# Mutating a minibinder against a Pseudomonadota arylesterase

The target is an arylesterase from Pseudomonadota.

Target sequence: MIKTKSLLLCVLFFLVCSKINADDRIMIFGDSLSSAYGIDRHDGWVELLRKKLKEKKIKAKVINKSISGETTAGGVRRIEKALESINPTVVILELGANDGLRGLSIKTMMFNLRKMVEKIKQKGGKCLLVGIRIPPNYGPVYAENFSNAFSLIASETNSNYIPTLLVGFETDPSFFLSDQIHPNEAAQKIILATVWDALSVMLTN

Starting binder: MSPEAKYAFFTLRYALAKNPDPEDIELLKKYMRGNDDPNSPASKVFKKYFKQFAKVYKDKDKNGFPILSL

This is the structural model for those sequences.
């Protein structure tokens, strides 16, 4: 009887402690748009997100698992290990741009994106799916189908959705590195604002 | 559509960064909107700026075109 009451108090204390300390863990799972490619990492939008969370007094950990050049196929191969290691409450899934730039199968990209979102949700995480637009000179049908793939997957999986990170600067060369494909330091604050509008409503605090 | 046509948007953005002649920009926009005669003014302007744009890339495919990667 005494040991049973002591066990019940330990279980209740453990449950209460879990509630009090249930901070968000935000995993960024993307390509060079999220890895701060070609700029100082401290100027990257992921680091700016960390600063914004601190300024807002939101207790959340941010883990960046982005790899420059990554495809949705590459993402599928490594996401399960990342989910097990990090146990994220929110995943920002920012892959597909390299699939599009290489003209890869949209059907295969969609299969890979669905698989990753399903694995995120199976681990109890929320997904913020980030799309990208491909220029219409790739073929207007391909470009439209590519864009629609992201919105379709977000709808099918009940995931939050950003159509593109490049909103507000996509046509302005002053926001890109000399290669005219990678966003520069000045673009990072604009990217952060776009992400924050979608991410902030997904946080527990 | 020619193999270099997929670079039309990035070539236009590159040319805008170089402070080009406004006529060149309008010809690049015309090229981006559709295939053109390879001898047209739009195609000639595109090829000029595409050669410059391509030089910023070390990695090229088997046909000599830049490999775009994010």
């Amino acid at each position: 009887m005494i040991k049973t009451k002591s066990l019940l108090l330990c279980v209740l204390f453990f449950l209460v402690c879990s509630k009090i300390n249930a901070d968000d863990r935000i995993m960024i799972f993307g390509d060079s748009l999220s890895s701060a490619y070609g700029i100082d990492r401290h100027d990257g939008w992921v680091e700016l997100l960390r600063k914004k969370l601190k300024e807002k007094k939101i207790k959340a950990k941010v883990i960046n698992k982005s790899i420059s050049g990554e495809t949705t196929a590459g993402g599928v191969r490594r996401i399960e290990k990342a989910l097990e290691s990090i146990n994220p409450t929110v995943v920002i899934l920012e892959l597909g741009a390299n699939d599009g730039l290489r003209g890869l199968s949209i059907k295969t990209m969609m299969f890979n994106l669905r698989k990753m979102v399903e694995k995120i949700k199976q681990k109890g995480g929320k997904c913020l799916l980030v799309g990208i637009r491909i220029p219409p000179n790739y073929g207007p049908v391909y470009a439209e189908n590519f864009s629609n793939a992201f919105s379709l997957i977000a709808s099918e999986t009940n995931s939050n959705y950003i159509p593109t990170l490049l909103v507000g600067f996509e046509t302005d060369p002053s926001f890109f590195l000399s290669d005219q494909i990678h966003p520069n330091e000045a673009a990072q604050k604009i990217i952060l604002a776009t992400v924050w509008d979608a991410l902030s409503v997904m946080l527990t605090n | 559509m020619s193999p270099e046509a997929k670079y039309a948007f990035f070539t236009l953005r590159y040319a805008l960064a170089k402070n080009p002649d406004p006529e060149d920009i309008e010809l690049l926009k015309k090229y981006m909107r559709g295939n053109d005669d390879p001898n047209s003014p739009a195609s000639k302007v595109f090829k000029k700026y595409f050669k410059q744009f391509a030089k910023v890339y070390k990695d090229k495919d088997k046909n000599g075109f830049p490999i775009l990667s994010l």

Every judgment of binding here is computed from predicted structures, and nothing is measured.

## Trial 1: L70->R

The binder's last residue, L70, packs against target L33, L101, I181 and H182, while its backbone hydrogen-bonds to S32, G69 and N98. For L70->R, the model predicts severely impaired binding. The arginine forms salt bridges with target D31 and E94 and keeps most backbone bonds, but gives up L101, I181 and H182. The ion pairs probably cannot repay the cost of burying a charge and losing that packing.

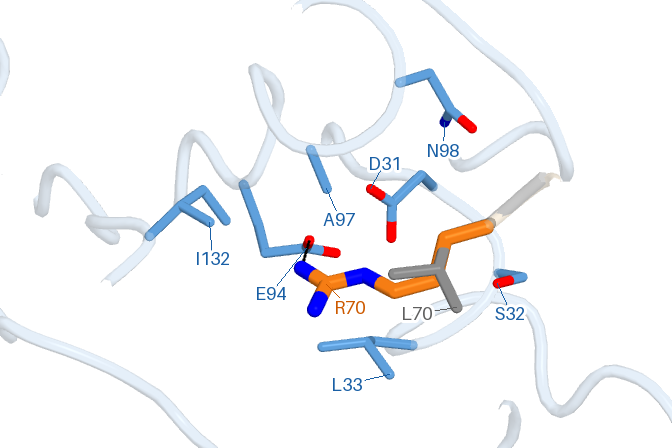
L70->R near target D31, S32 and E94, with the old side chain gray, the new one orange and target residues blue. In every panel, a dashed line is a polar contact in that particular model; the discussion ignores those that don't recur across predictions.

## Trial 2: F53->D

The starting design remains the template. Its F53, in helix 3, only grazes target D179. F53->D strongly disfavors predicted binding, and the model cannot place the variant reliably. A carboxylate may be repelled by D179, or the binder may need the ring to support its fold.

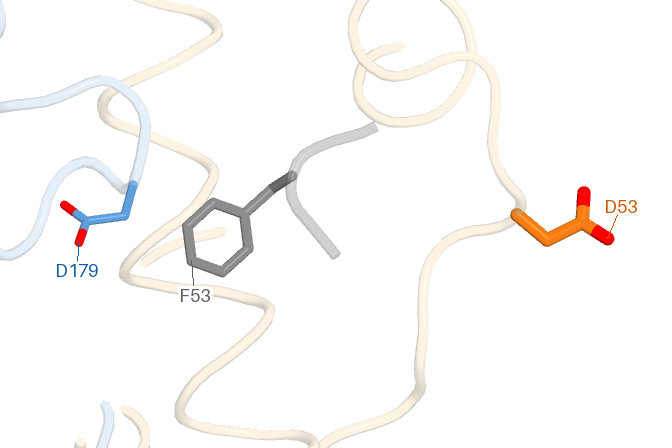
F53->D beside target D179, with the variant superimposed on the template's pose.

## Trial 3: L68->I

In the binder's tail, L68 rests on target L101. What L68->I does, basically, is leave predicted binding as it was. The isoleucine leans on target I181 instead, apparently trading one hydrophobic contact for another. The template keeps leucine.

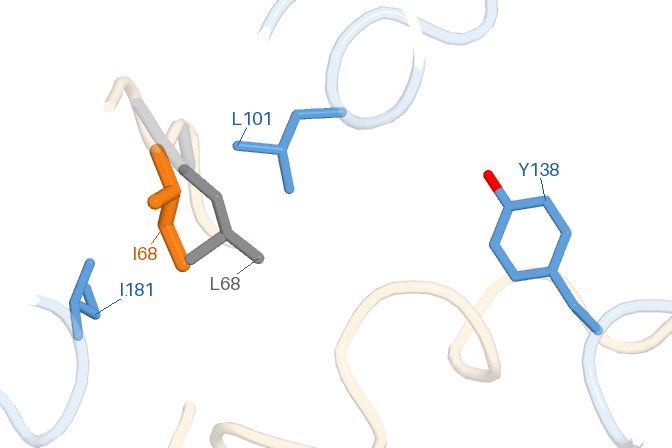
L68->I with target L101, Y138 and I181.

## Trial 4: Y14->Q

Y14, on binder helix 1, brushes target Q180. The Y14->Q variant is expected to bind worse. Glutamine packs against Q180 and hydrogen-bonds to the backbone of target S178, but binder A5 and A8 lose their hold on target N137. An exposed hydrogen bond competes with water, so it may be too little compensation.

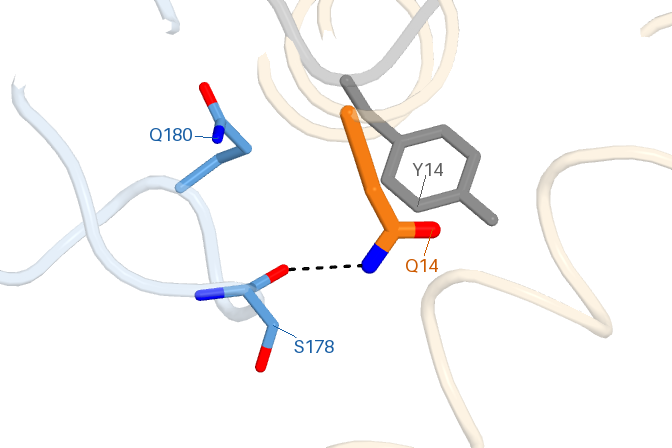
Y14->Q beside target S178 and Q180.

## Trial 5: F9->L

Binder F9, also on helix 1, lies against target P135. The model predicts essentially unaltered binding for F9->L. Leucine contacts target E170 instead, and neighboring contacts reshuffle. An aromatic ring seems optional here, though the template retains it.

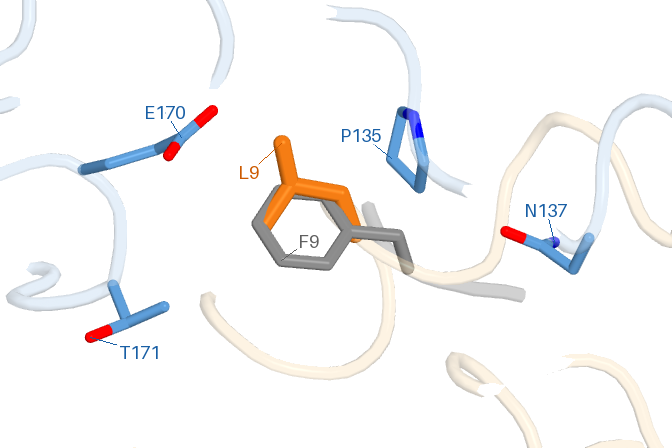
F9->L with target P135, N137, E170 and T171.

## Trial 6: F10->M

Binder F10 covers a hydrophobic patch formed by target L101, P135 and I181. F10->M has a roughly neutral influence on predicted binding. Methionine keeps I181 and adds Q180, while binder A8 picks up P135. A flexible nonpolar chain can apparently stand in for the ring, but the mutation is not carried forward.

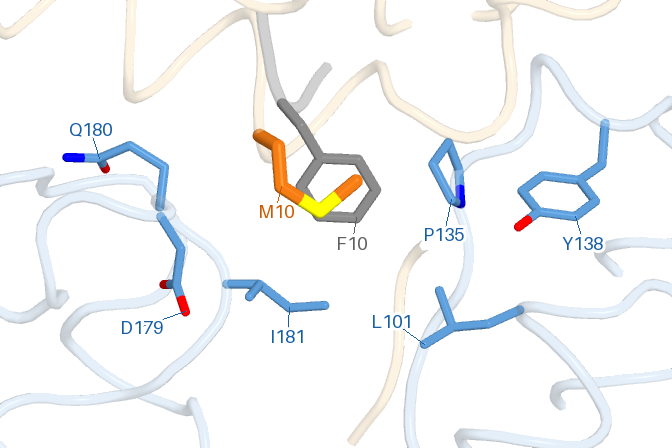
F10->M among target L101, P135, Q180 and I181.

## Trial 7: Y7->H

Y7, early in binder helix 1, makes only glancing contact with target N137. The computed effect of Y7->H is to reduce binding. Histidine has no consistent contact with the target, although binder M1 gains one with target N137 and binder S69 with target N98. These changes do not explain the decline.

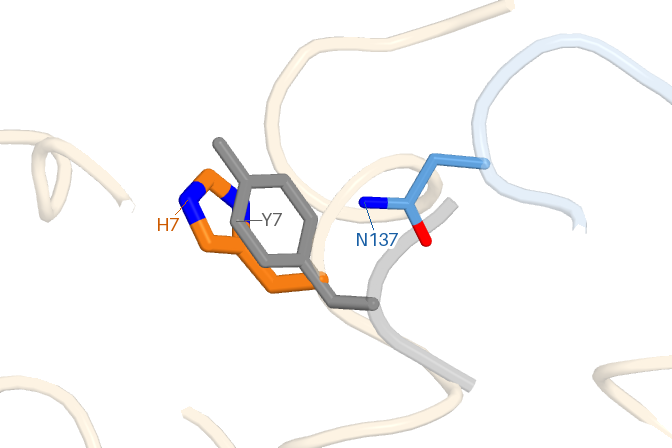
Y7->H near target N137.

## Trial 8: R13->T

From helix 1, binder R13 hydrogen-bonds to the backbones of target E170 and Q180 and packs against P173, F176 and Q180. The R13->T variant is predicted to bind far worse, and it finds no dependable binding mode. Threonine is presumably too short to bridge the two backbone carbonyls as a guanidinium group can.

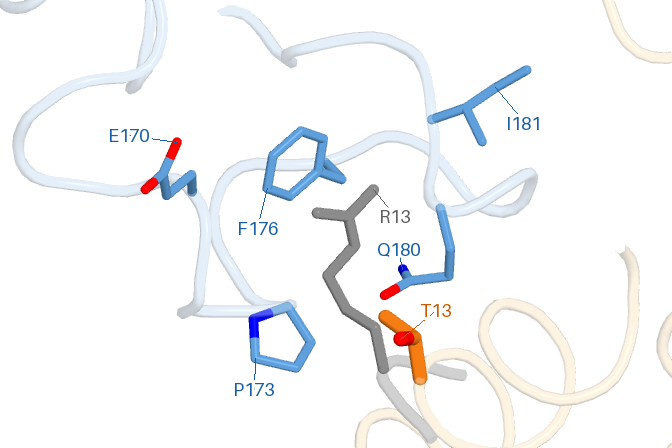
R13->T facing target E170, P173, F176 and Q180.

## Trial 9: R13->L

The template still has R13, with its backbone bonds and packing across the target's E170 to Q180 loop. For R13->L, the model gives greatly impaired binding and an uncertain placement. Leucine could mimic arginine's nonpolar stem, but its side chain donates no hydrogen bonds, so packing alone seems insufficient.

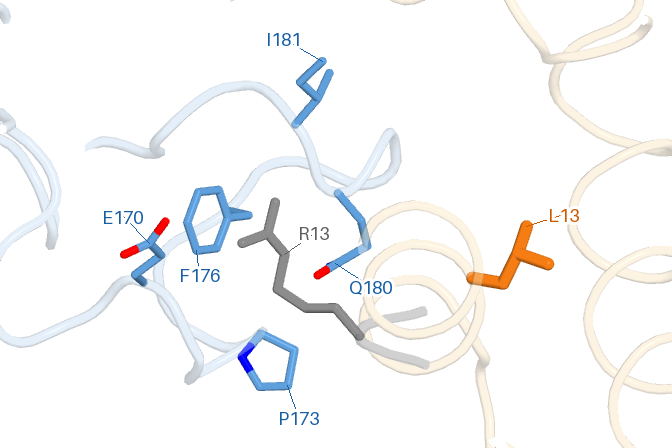
R13->L, superimposed on the template's pose, near target E170, P173, F176 and Q180.

## Trial 10: L70->K

Binder L70 again starts out nestled among target L33, L101, I181 and H182. L70->K heavily disfavors binding in the prediction, and no credible complex emerges. Together with arginine, this suggests that a long cation suits the pocket poorly, despite the acidic residues within reach.

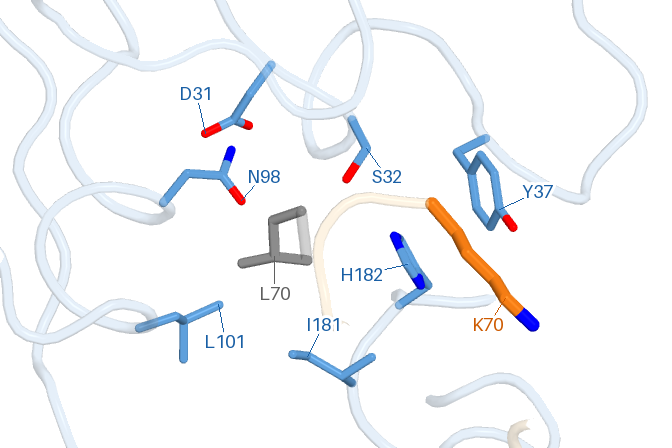
L70->K, superimposed on the template's pose, near target D31, S32, L101, I181 and H182.

## Trial 11: V56->K

V56, in binder helix 3, sits at the fringe of the interface, just reaching target S178 and D179. What V56->K does is boost predicted binding, and this variant becomes the template. Lysine hydrogen-bonds to the backbone of S178, and its charge plausibly suits the neighboring D179.

Helix 1 also adjusts: binder K6 bonds to the backbone of target L101, binder A8 moves from target N137 to P135, and two backbone bonds to N137 disappear. The gain may therefore not be entirely local.

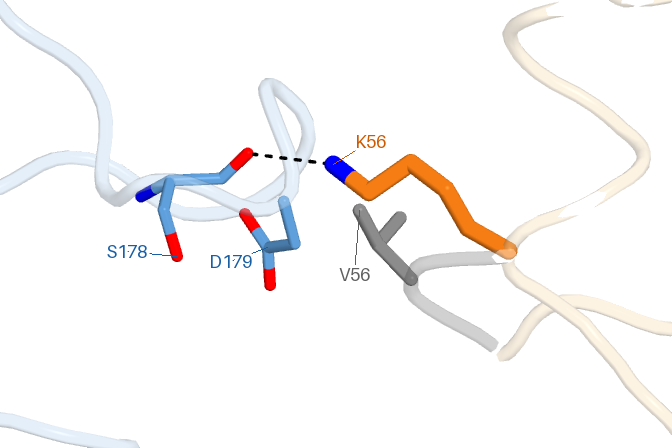
V56->K beside target S178 and D179.

## Trial 12: Y57->V

In the new template, binder loop residue Y57 hydrogen-bonds to the backbone of target D179 and packs against I181. The Y57->V variant is expected to bind better, and it becomes the template, carrying K56 with it.

Valine keeps I181 and drops the hydrogen bond. Binder F10, Y14 and M32 gain contacts with target P135, Q180 and N137 respectively, while M1, A5 and K6 each lose one. The smaller side chain may let the binder settle more snugly.

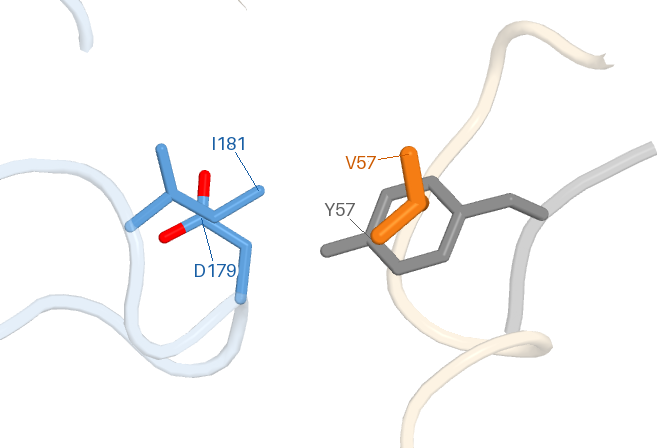
Y57->V beside target D179 and I181.

## Trial 13: R13->Y

With K56 and V57 in place, binder R13 still bonds to the backbones of target E170 and Q180. The model predicts sharply impaired binding for R13->Y and cannot settle on a complex. Tyrosine has bulk and a hydroxyl, but a rigid ring with one donor probably cannot serve both carbonyls.

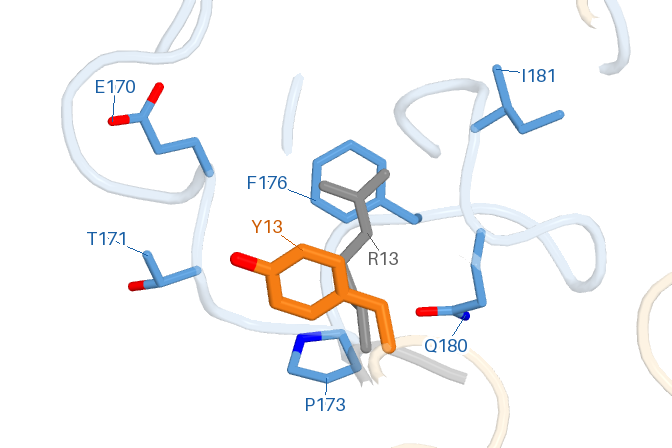
R13->Y near target E170, P173, F176 and Q180.

## Trial 14: P20->A

Binder P20 lies in the loop after helix 1 and makes no lasting contact with the target. P20->A is about neutral for predicted binding. Alanine also stays clear, and the only loss is binder L70's contact with target A97. The loop seems to tolerate the added flexibility, and the template is unchanged.

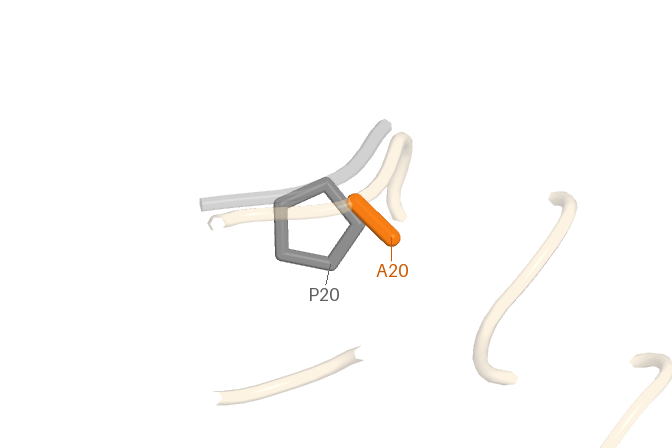
P20->A, with no target residue close enough to draw.

## Trial 15: M32->D

M32, in binder helix 2, makes a backbone hydrogen bond to target N137. The effect of M32->D is to cut predicted binding drastically. Aspartate loses that contact and binder F9 leaves target E170, although binder K6 and R33 gain contacts with target N137 and P136. Since the lost bond uses the backbone, the cause may be indirect: aspartate is a poor helix former and could disturb the binder's own packing.

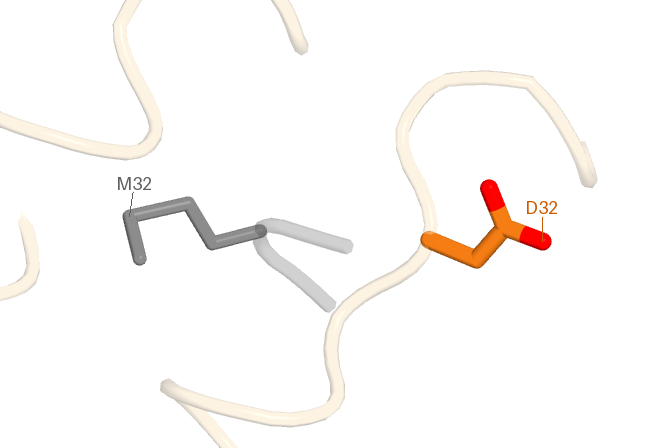
M32->D with the earlier binder superimposed on the new pose and no target residue near enough to show.

## Trial 16: K6->I

Binder K6, on helix 1, packs against target Y138. The K6->I variant is expected to bind much worse. Isoleucine still touches Y138 and no other contact changes, so the contacts offer no explanation. Lysine's charge, reach or greater helix propensity might matter.

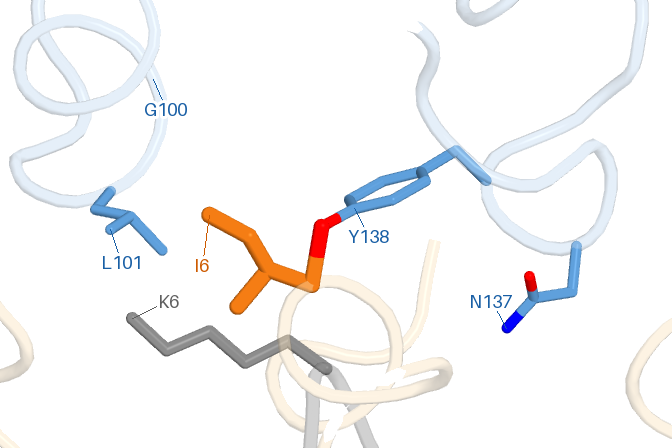
K6->I with target G100, L101, N137 and Y138.

## Trial 17: R13->A

Binder R13 spans target E170 and Q180 while lying against P173 and F176. For R13->A, the model returns severely impaired binding with no trustworthy placement. Alanine suits a helix and is unlikely to clash, so the simplest reading, as for threonine, leucine and tyrosine, is that arginine's own interactions are missed.

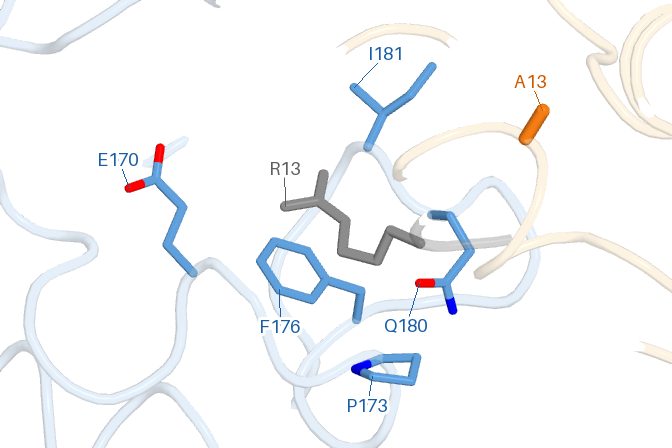
R13->A, superimposed on the template's pose, near target E170, P173, F176 and Q180.

## Trial 18: L16->Y

Late in helix 1, binder L16 rests on target P173. L16->Y disfavors predicted binding. Tyrosine keeps that contact, while distant binder L70 loses target A97. That loss also accompanied the neutral P20->A, so the contacts leave the decline unexplained.

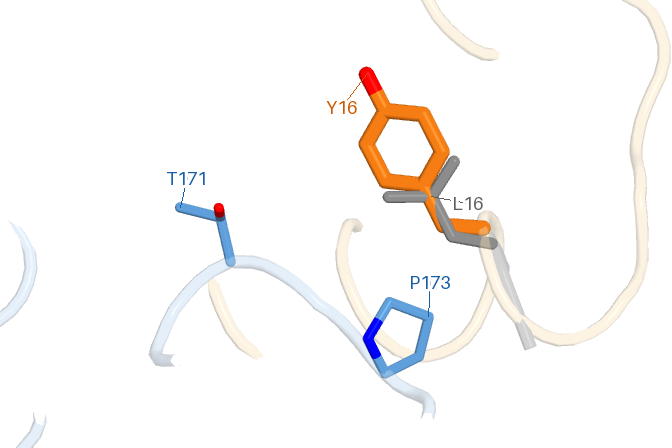
L16->Y beside target T171 and P173.

## The design with V56->K and Y57->V

The best design carries these two mutations. It is predicted to bind far better than the start, with a confidently modelled interface.

Final binder: MSPEAKYAFFTLRYALAKNPDPEDIELLKKYMRGNDDPNSPASKVFKKYFKQFAKKVKDKDKNGFPILSL

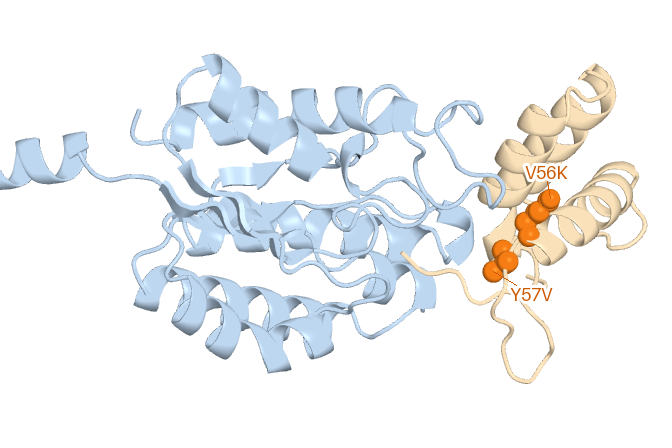
The final complex, with the target pale blue, the binder pale orange and the mutated side chains as orange spheres.

## What this target wants from a binder

The predictions favor two anchors. One is arginine at binder position 13, bonding to the backbones of target E170 and Q180 and packing against P173 and F176; small, aliphatic and aromatic replacements all lose a reliable binding mode. The other is leucine at position 70, lying among target L33, A97, L101, I181 and H182 with its backbone bonded to S32, G69 and N98. Avoid arginine or lysine there, even when salt bridges are on offer.

Between the anchors, nonpolar side chains at binder positions 9, 10 and 68 cover target L101, P135 and I181, and each tolerates the conservative swap tried. Binder L16 and A17 cover target P173, with leucine preferred to tyrosine at 16.

Near target S178 to I181, the predictions favor lysine at binder position 56 and a compact valine at 57. K56's bond to S178 does not persist in the final model, so its value may lie more in charge than in that bond.

Finally, the predictions favor keeping binder K6, Y7, Y14, M32 and F53, and especially avoiding isoleucine at 6 and aspartate at 32 or 53. A residue that hardly touches the target can still matter, and a new polar contact does not guarantee better predicted binding.